Designing a minibinder against an Actinomycetes carrier domain-containing protein

Target sequence, possibly one domain of the protein: MSDRKTQADIEDDLRKVIAEIFPHQQVELTSATPLFNGGLSLNSTQMIELTLAFETFYDIELEPELLTTENFATLGSLSELLEELLDDEVSPV

Starting binder, 66 residues: PSEREREEEEVERVLREIFRGRDVRSLERIARQAEILLPIFGGADGEPLMYIIRRIREEIRRRRAQ

The predicted pose of the binder on its target:
């Protein structure tokens, strides 16, 4: 129960991950902040780097088919995807 | 350092991270992730990604030939 991460918890985690791998970026990271095409404005190499970083942080492997413009559009949409993935992995009972 | 040199350093850093401690199955998954991202970034922004894909696929081939 209380050890399940919410979307808000995951957004906080990703803010820390982004700050570590992109220490000079100055963009405010809200749920609505775009990851590419504005906002954080990641290039293709940085998008892979972010993906590797959160896979390591959560000890998960993201299926390639989930890398969609919808899922990676904003901090909020990515956090929502991760919330669903982590919820599926946590609950043996 | 020039802009090209900074871009090359970024790519090589990410490749080191990709290759660290990963088996062939994981490398295939990451290569597929990169291939899916190609149409999203298109044009000149996709060139570093094509190089990354080639490097991963070459490493997979090298490991399988051992």
């Amino acid at each position: 129960m209380s050890d399940r991460k919410t979307q808000a918890d995951i957004e906080d985690d990703l803010r820390k991950v982004i700050a570590e791998i992109f220490p000079h970026q100055q963009v405010e990271l809200t749920s609505a902040t775009p990851l590419f095409n504005g906002g954080l404005s990641l290039n293709s190499t940085q998008m892979i780097e972010l993906t590797l970083a959160f896979e390591t942080f959560y000890d998960i492997e993201l299926e390639p088919e989930l890398l969609t413009t919808e899922n990676f559009a904003t901090l909020g949409s990515l956090s929502e995807l991760l919330e669903e993935l982590l919820d599926d992995e946590v609950s043996p009972v | 350092p020039s802009e090209r040199e900074r871009e090359e350093e970024e790519v090589e850093r990410v490749l080191r991270e990709i290759f660290r401690g990963r088996d062939v199955r994981s490398l295939e998954r990451i290569a597929r992730q990169a291939e899916i991202l190609l149409p999203i970034f298109g044009g000149a922004d996709g060139e570093p990604l094509m190089y990354i894909i080639r490097r991963i696929r070459e490493e997979i081939r090298r490991r399988r030939a051992q």

The site on the target includes nonpolar F36, M47, I48, L52, P64 and L67, polar N43, S44 and T45, and acidic E49, E55 and E61. The binder meets it with three helices and a loop. Every structure here is predicted, and every outcome is inferred from those structures rather than measured. Each variant is compared with its parent, the best design so far, and all swaps are in the binder.

Problem: I40, in binder helix 2, rests against target F36 and T69. Does I40→M weaken binding?

Solution: No, it strengthens predicted binding, and this variant becomes the parent. M40 keeps target F36 and trades T69 for T68, while binder E17 leaves target L52. A flexible nonpolar chain probably fits here better than a branched one.

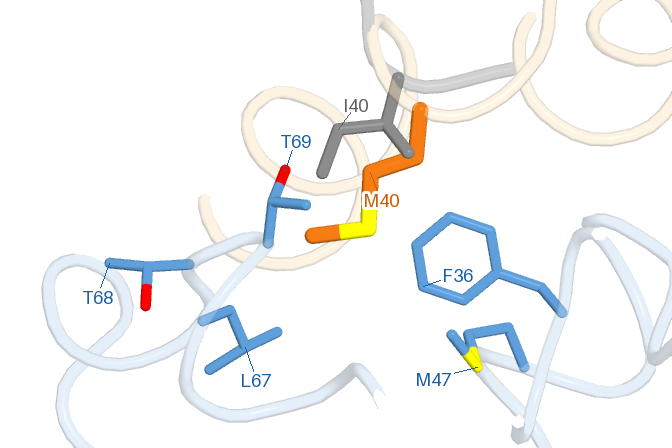
I40→M near target F36, T68 and T69, with the old side chain gray, the new one orange and target residues blue. These views use one predicted model apiece and draw its polar contacts as dashes; only those that persist from model to model count as bonds in the text.

Problem: M40 touches target F36 and T68, loop residue F41 touches target N43, S44 and M47, and G46 in helix 3 grazes target S44. After M40→K, F41→L and G46→R, does binding go down?

Solution: Yes, predicted binding falls sharply. K40 only brushes target L67, L41 keeps just target S44, and R46 finds no steady partner. Lost nonpolar packing is a likely cause, though no single swap can be blamed.

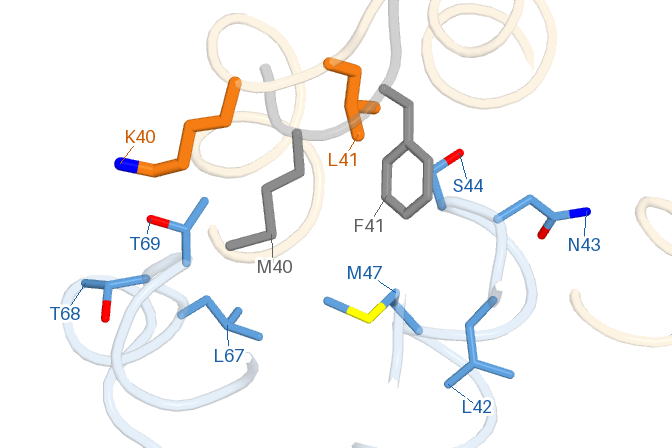
F41→L and M40→K near target S44, M47 and L67.

Problem: The parent's F41 lies against target N43, S44 and M47. Which binds more tightly, the F41→Q variant or the parent?

Solution: The parent, by a wide predicted margin. Q41 hydrogen-bonds to the target L42 backbone but loses target M47, and binder D45 loses its bond to target S44. The new polar contact apparently cannot replace the ring.

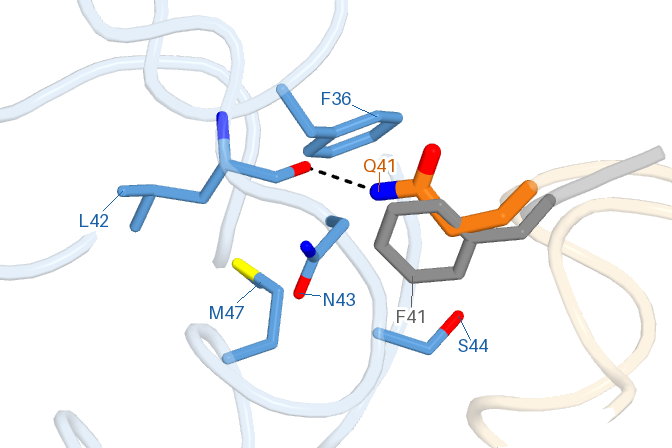
F41→Q near target L42, N43, S44 and M47.

Problem: V11, in helix 1, leans on target T45. Could V11→A boost binding?

Solution: No, predicted binding stays about level. A11 hardly reaches target T45, suggesting that this contact contributes little.

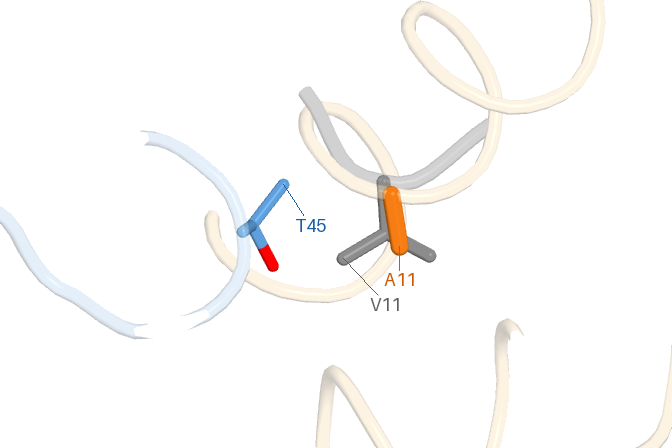
V11→A beside target T45.

Problem: V14 in helix 1 touches target T45 and E49, I36 in helix 2 touches target P64 and L67, and M40 touches target F36 and T68. True or false: together, V14→F, I36→G and M40→P change binding very little.

Solution: False; predicted binding deteriorates greatly. F14 meets target I48, E49 and L52, G36 only skims target L67, and P40 meets target F36 and T69. Binder R13 loses its salt bridge to target E49. Glycine and proline may destabilize helix 2, but the three effects cannot be separated.

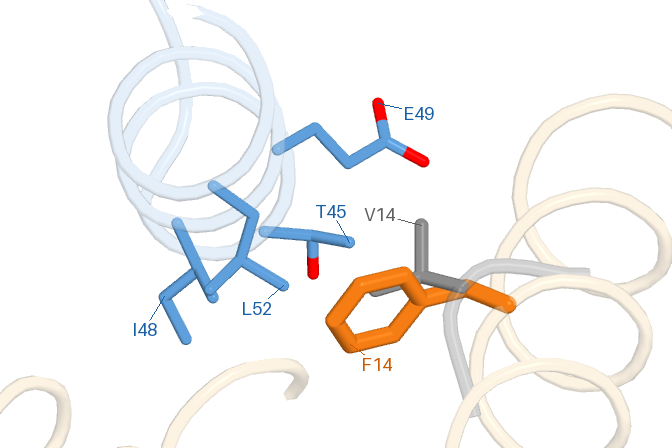
V14→F near target T45, I48, E49 and L52.

Problem: F41 contacts target N43, S44 and M47. Does F41→D weaken binding?

Solution: Yes, predicted binding is much weaker. D41 hydrogen-bonds to target S44 but misses target M47, and binder D45 loses its own bond to that serine. A short, charged group seems a poor substitute for aromatic packing.

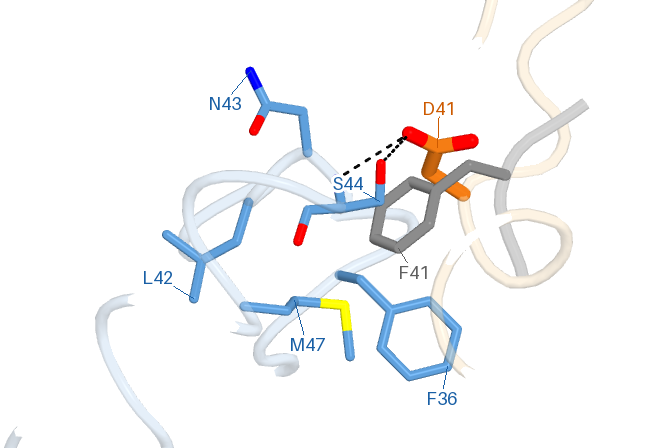
F41→D near target N43, S44 and M47.

Problem: F41→V puts a small nonpolar side chain where the ring meets target N43, S44 and M47. Does binding drop?

Solution: Yes, the predicted drop is large. V41 retains only target S44. Being nonpolar is apparently insufficient without the ring's size and reach.

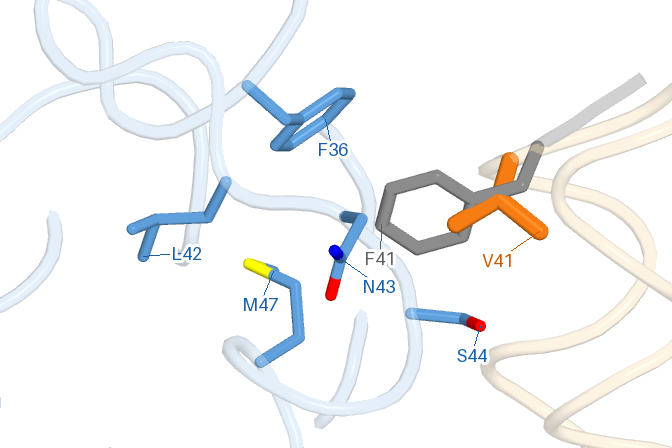
F41→V near target N43, S44 and M47.

Problem: E10 in helix 1 touches target T45, A34 in helix 2 grazes target I48, and I36 touches target P64 and L67. Which binds more tightly, the parent or a variant with E10→D, A34→H and I36→L?

Solution: The parent is predicted to bind far more tightly. D10 scarcely reaches target T45, and L36 keeps only target P64. H34 meets target I48, while binder L37 loses that contact. Crowding at position 34 is one possible cause.

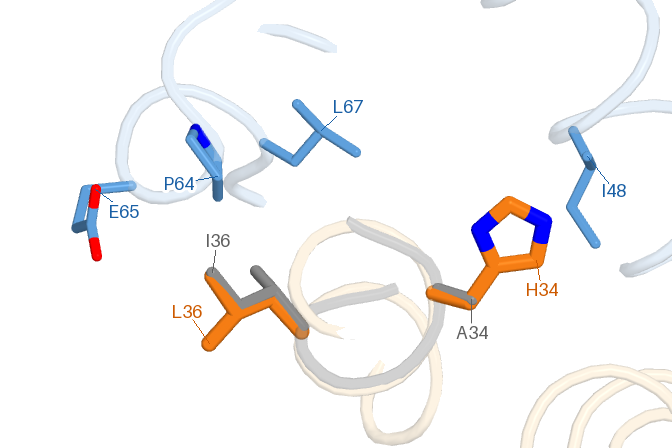
I36→L and A34→H near target I48, P64 and L67.

Problem: L49, in helix 3, sits against target S44 and I48. Could L49→F boost binding?

Solution: No, it reduces predicted binding. F49 adds target T45, but binder E10 loses that residue and binder I18 loses target L52. The bulkier ring may nudge helix 1 aside.

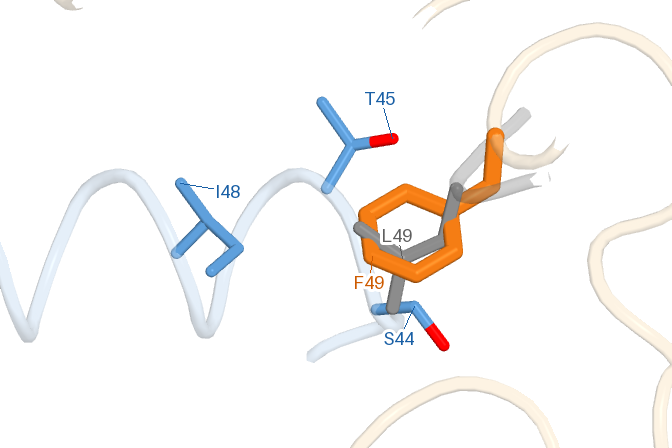
L49→F near target S44, T45 and I48.

Problem: D45, in helix 3, hydrogen-bonds through its backbone to target S44. True or false: D45→E changes binding very little.

Solution: True, according to the prediction. E45 makes the same bond, which plausibly explains why the longer side chain hardly matters.

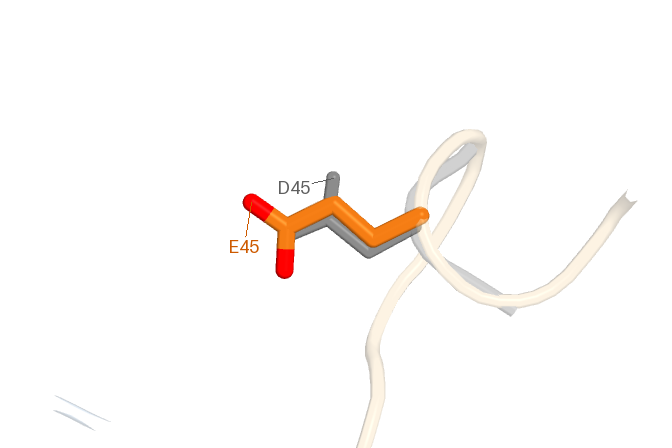
D45→E, with no target residue close enough to be drawn.

Problem: A34 makes only glancing contact with target I48. Does A34→E weaken binding?

Solution: Yes, predicted binding weakens greatly. E34 presses on target I48, while binder L37 and I30 lose target I48 and L52, respectively. Those losses also accompany histidine here, suggesting that this position has little spare room.

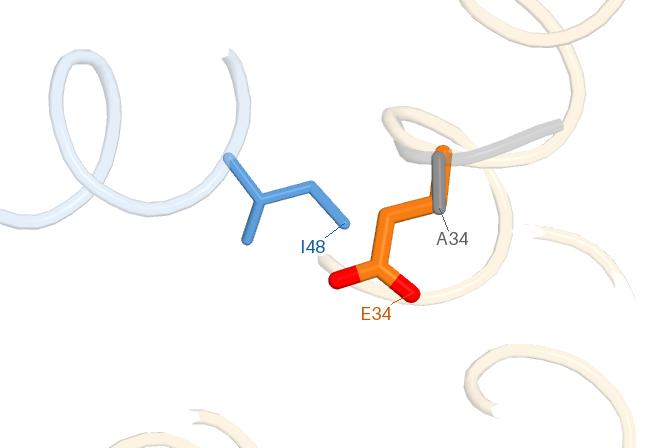
A34→E beside target I48.

Problem: E10 touches target T45 and lies near the like charge of target E49. After E10→L, does binding go down?

Solution: No, predicted binding stays roughly level. L10 keeps target T45, and binder A34 settles against target I48. Removing the charge brings no clear gain, so any repulsion is probably minor.

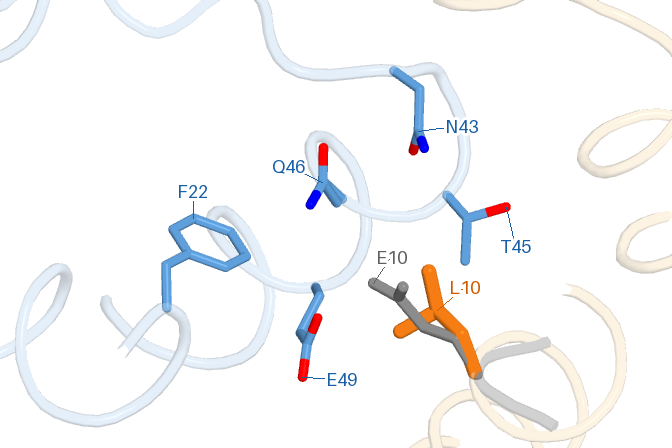
E10→L near target T45, Q46 and E49.

Problem: M40 lies against target F36 and T68. Which binds more tightly, the M40→H variant or the parent?

Solution: The parent does, in the prediction. H40 gives up both contacts and touches target T69 instead. Its rigid, more polar ring seems less suited to target F36.

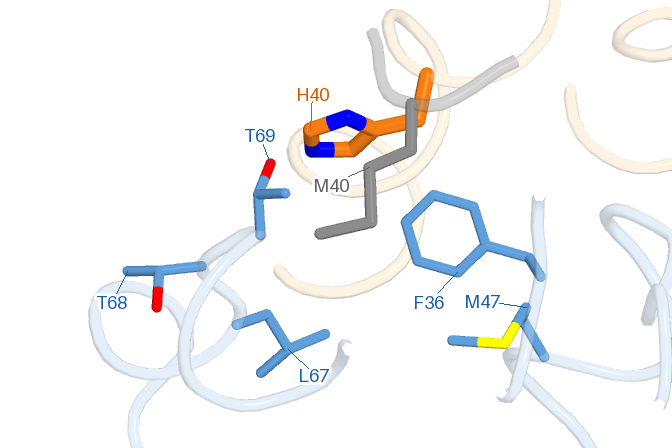
M40→H near target F36, T68 and T69.

Problem: I36 touches target P64 and L67, its helix neighbor L37 touches target M47, I48 and L67, and F41 touches target N43, S44 and M47. Could I36→N, L37→I and F41→Y together boost binding?

Solution: Yes, predicted binding improves, and all three swaps join M40 in the new parent. N36 hydrogen-bonds to the target P64 backbone, and I37 keeps leucine's partners. Y41 keeps the ring's contacts, adds target F36 and L42, and hydrogen-bonds to the backbone of target L42 and N43. Binder M40 also gains target F72. Tyrosine may help by combining packing with polar bonds, but no variant tests it alone.

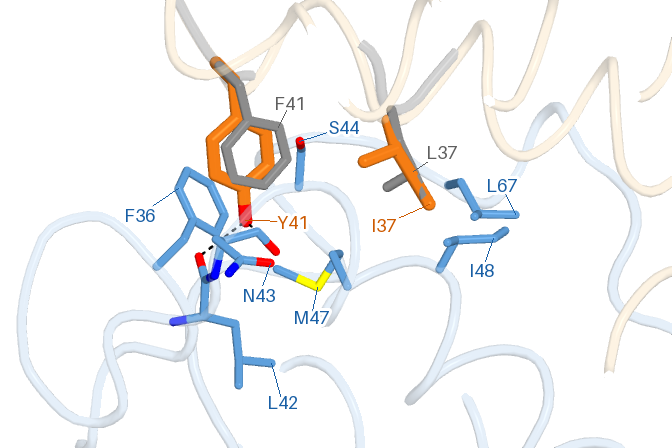
F41→Y and L37→I near target F36, L42, N43, M47 and I48.

Problem: E10 now hydrogen-bonds to target N43 and Q46 and touches target T45. In helix 2, I30 touches target L52, while R32 touches target P64 and forms a salt bridge with target E65. True or false: E10→K, I30→L and R32→L together change binding very little.

Solution: False; predicted binding deteriorates. K10 merely brushes target Q46. L30 and L32 preserve the packing, but the bridge to target E65 disappears, as does that from binder R25 to target E61. These polar losses probably contribute, though each swap's share is unknown.

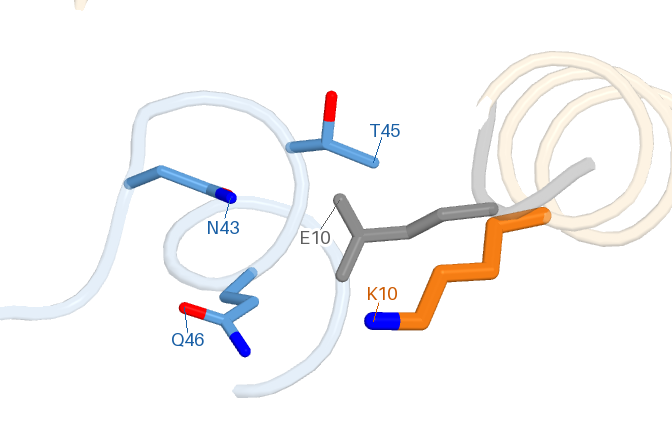
E10→K near target N43, T45 and Q46.

Problem: M40 touches target F36, T68 and F72, the D45 backbone bonds to target S44, and I52 in helix 3 touches target T45. Do M40→K, D45→F and I52→L weaken binding?

Solution: Yes, predicted binding is far weaker. K40 and F45 only graze target T69 and S44, respectively, and L52 has no stable contact. Binder Y41 loses target F36, and binder E10 loses its hydrogen bonds. Lysine likely suits this aromatic patch poorly, but it is never tested alone.

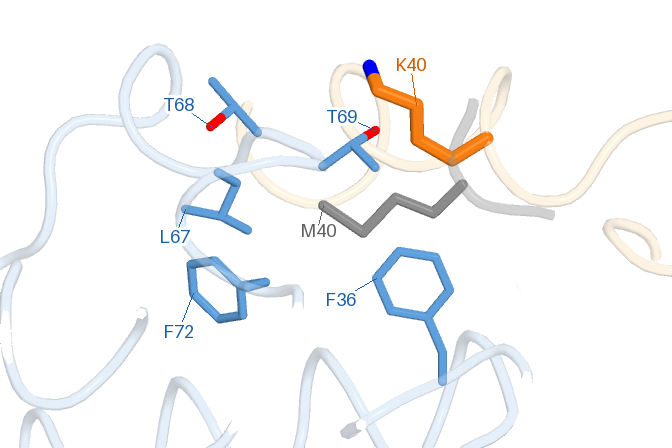
M40→K near target F36, T68, T69 and F72.

The best design carries I36→N, L37→I, I40→M and F41→Y. It is predicted to bind far better than the starting binder, with a confidently modelled interface.

Final sequence: PSEREREEEEVERVLREIFRGRDVRSLERIARQAENILPMYGGADGEPLMYIIRRIREEIRRRRAQ

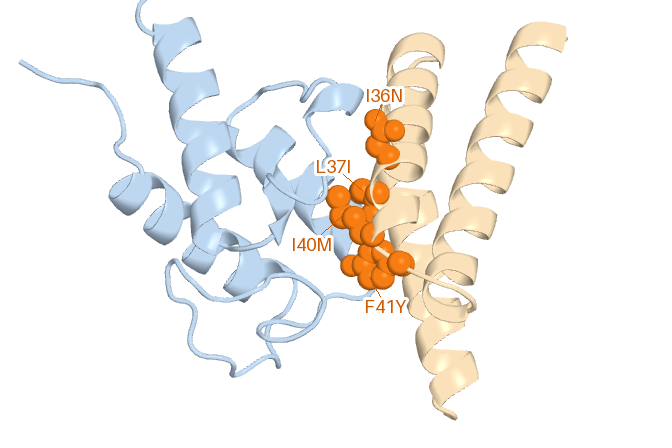
The final complex, with the target pale blue, the binder pale orange and side chains that differ from the start as orange spheres.

The predictions favor an aromatic ring at binder position 41 that reaches target M47, and a flexible nonpolar methionine at 40 against target F36. Tyrosine at 41 is favored in combination with asparagine at 36 and isoleucine at 37, which covers target M47, I48 and L67. Around this core, the best design keeps binder I18 and I30 on target L52, polar bonds from binder E10 and Q33, and arginines at 13, 25, 29 and 32 facing the target's glutamates.

Alanine at 11 and glutamate at 45 appear tolerated, as does leucine at 10 in the earlier parent. The predictions disfavor nonaromatic residues at 41, histidine and probably lysine at 40, and added bulk at 34 or 49. With less certainty, they also argue against helix breakers in helix 2 and against giving up the surrounding salt bridges.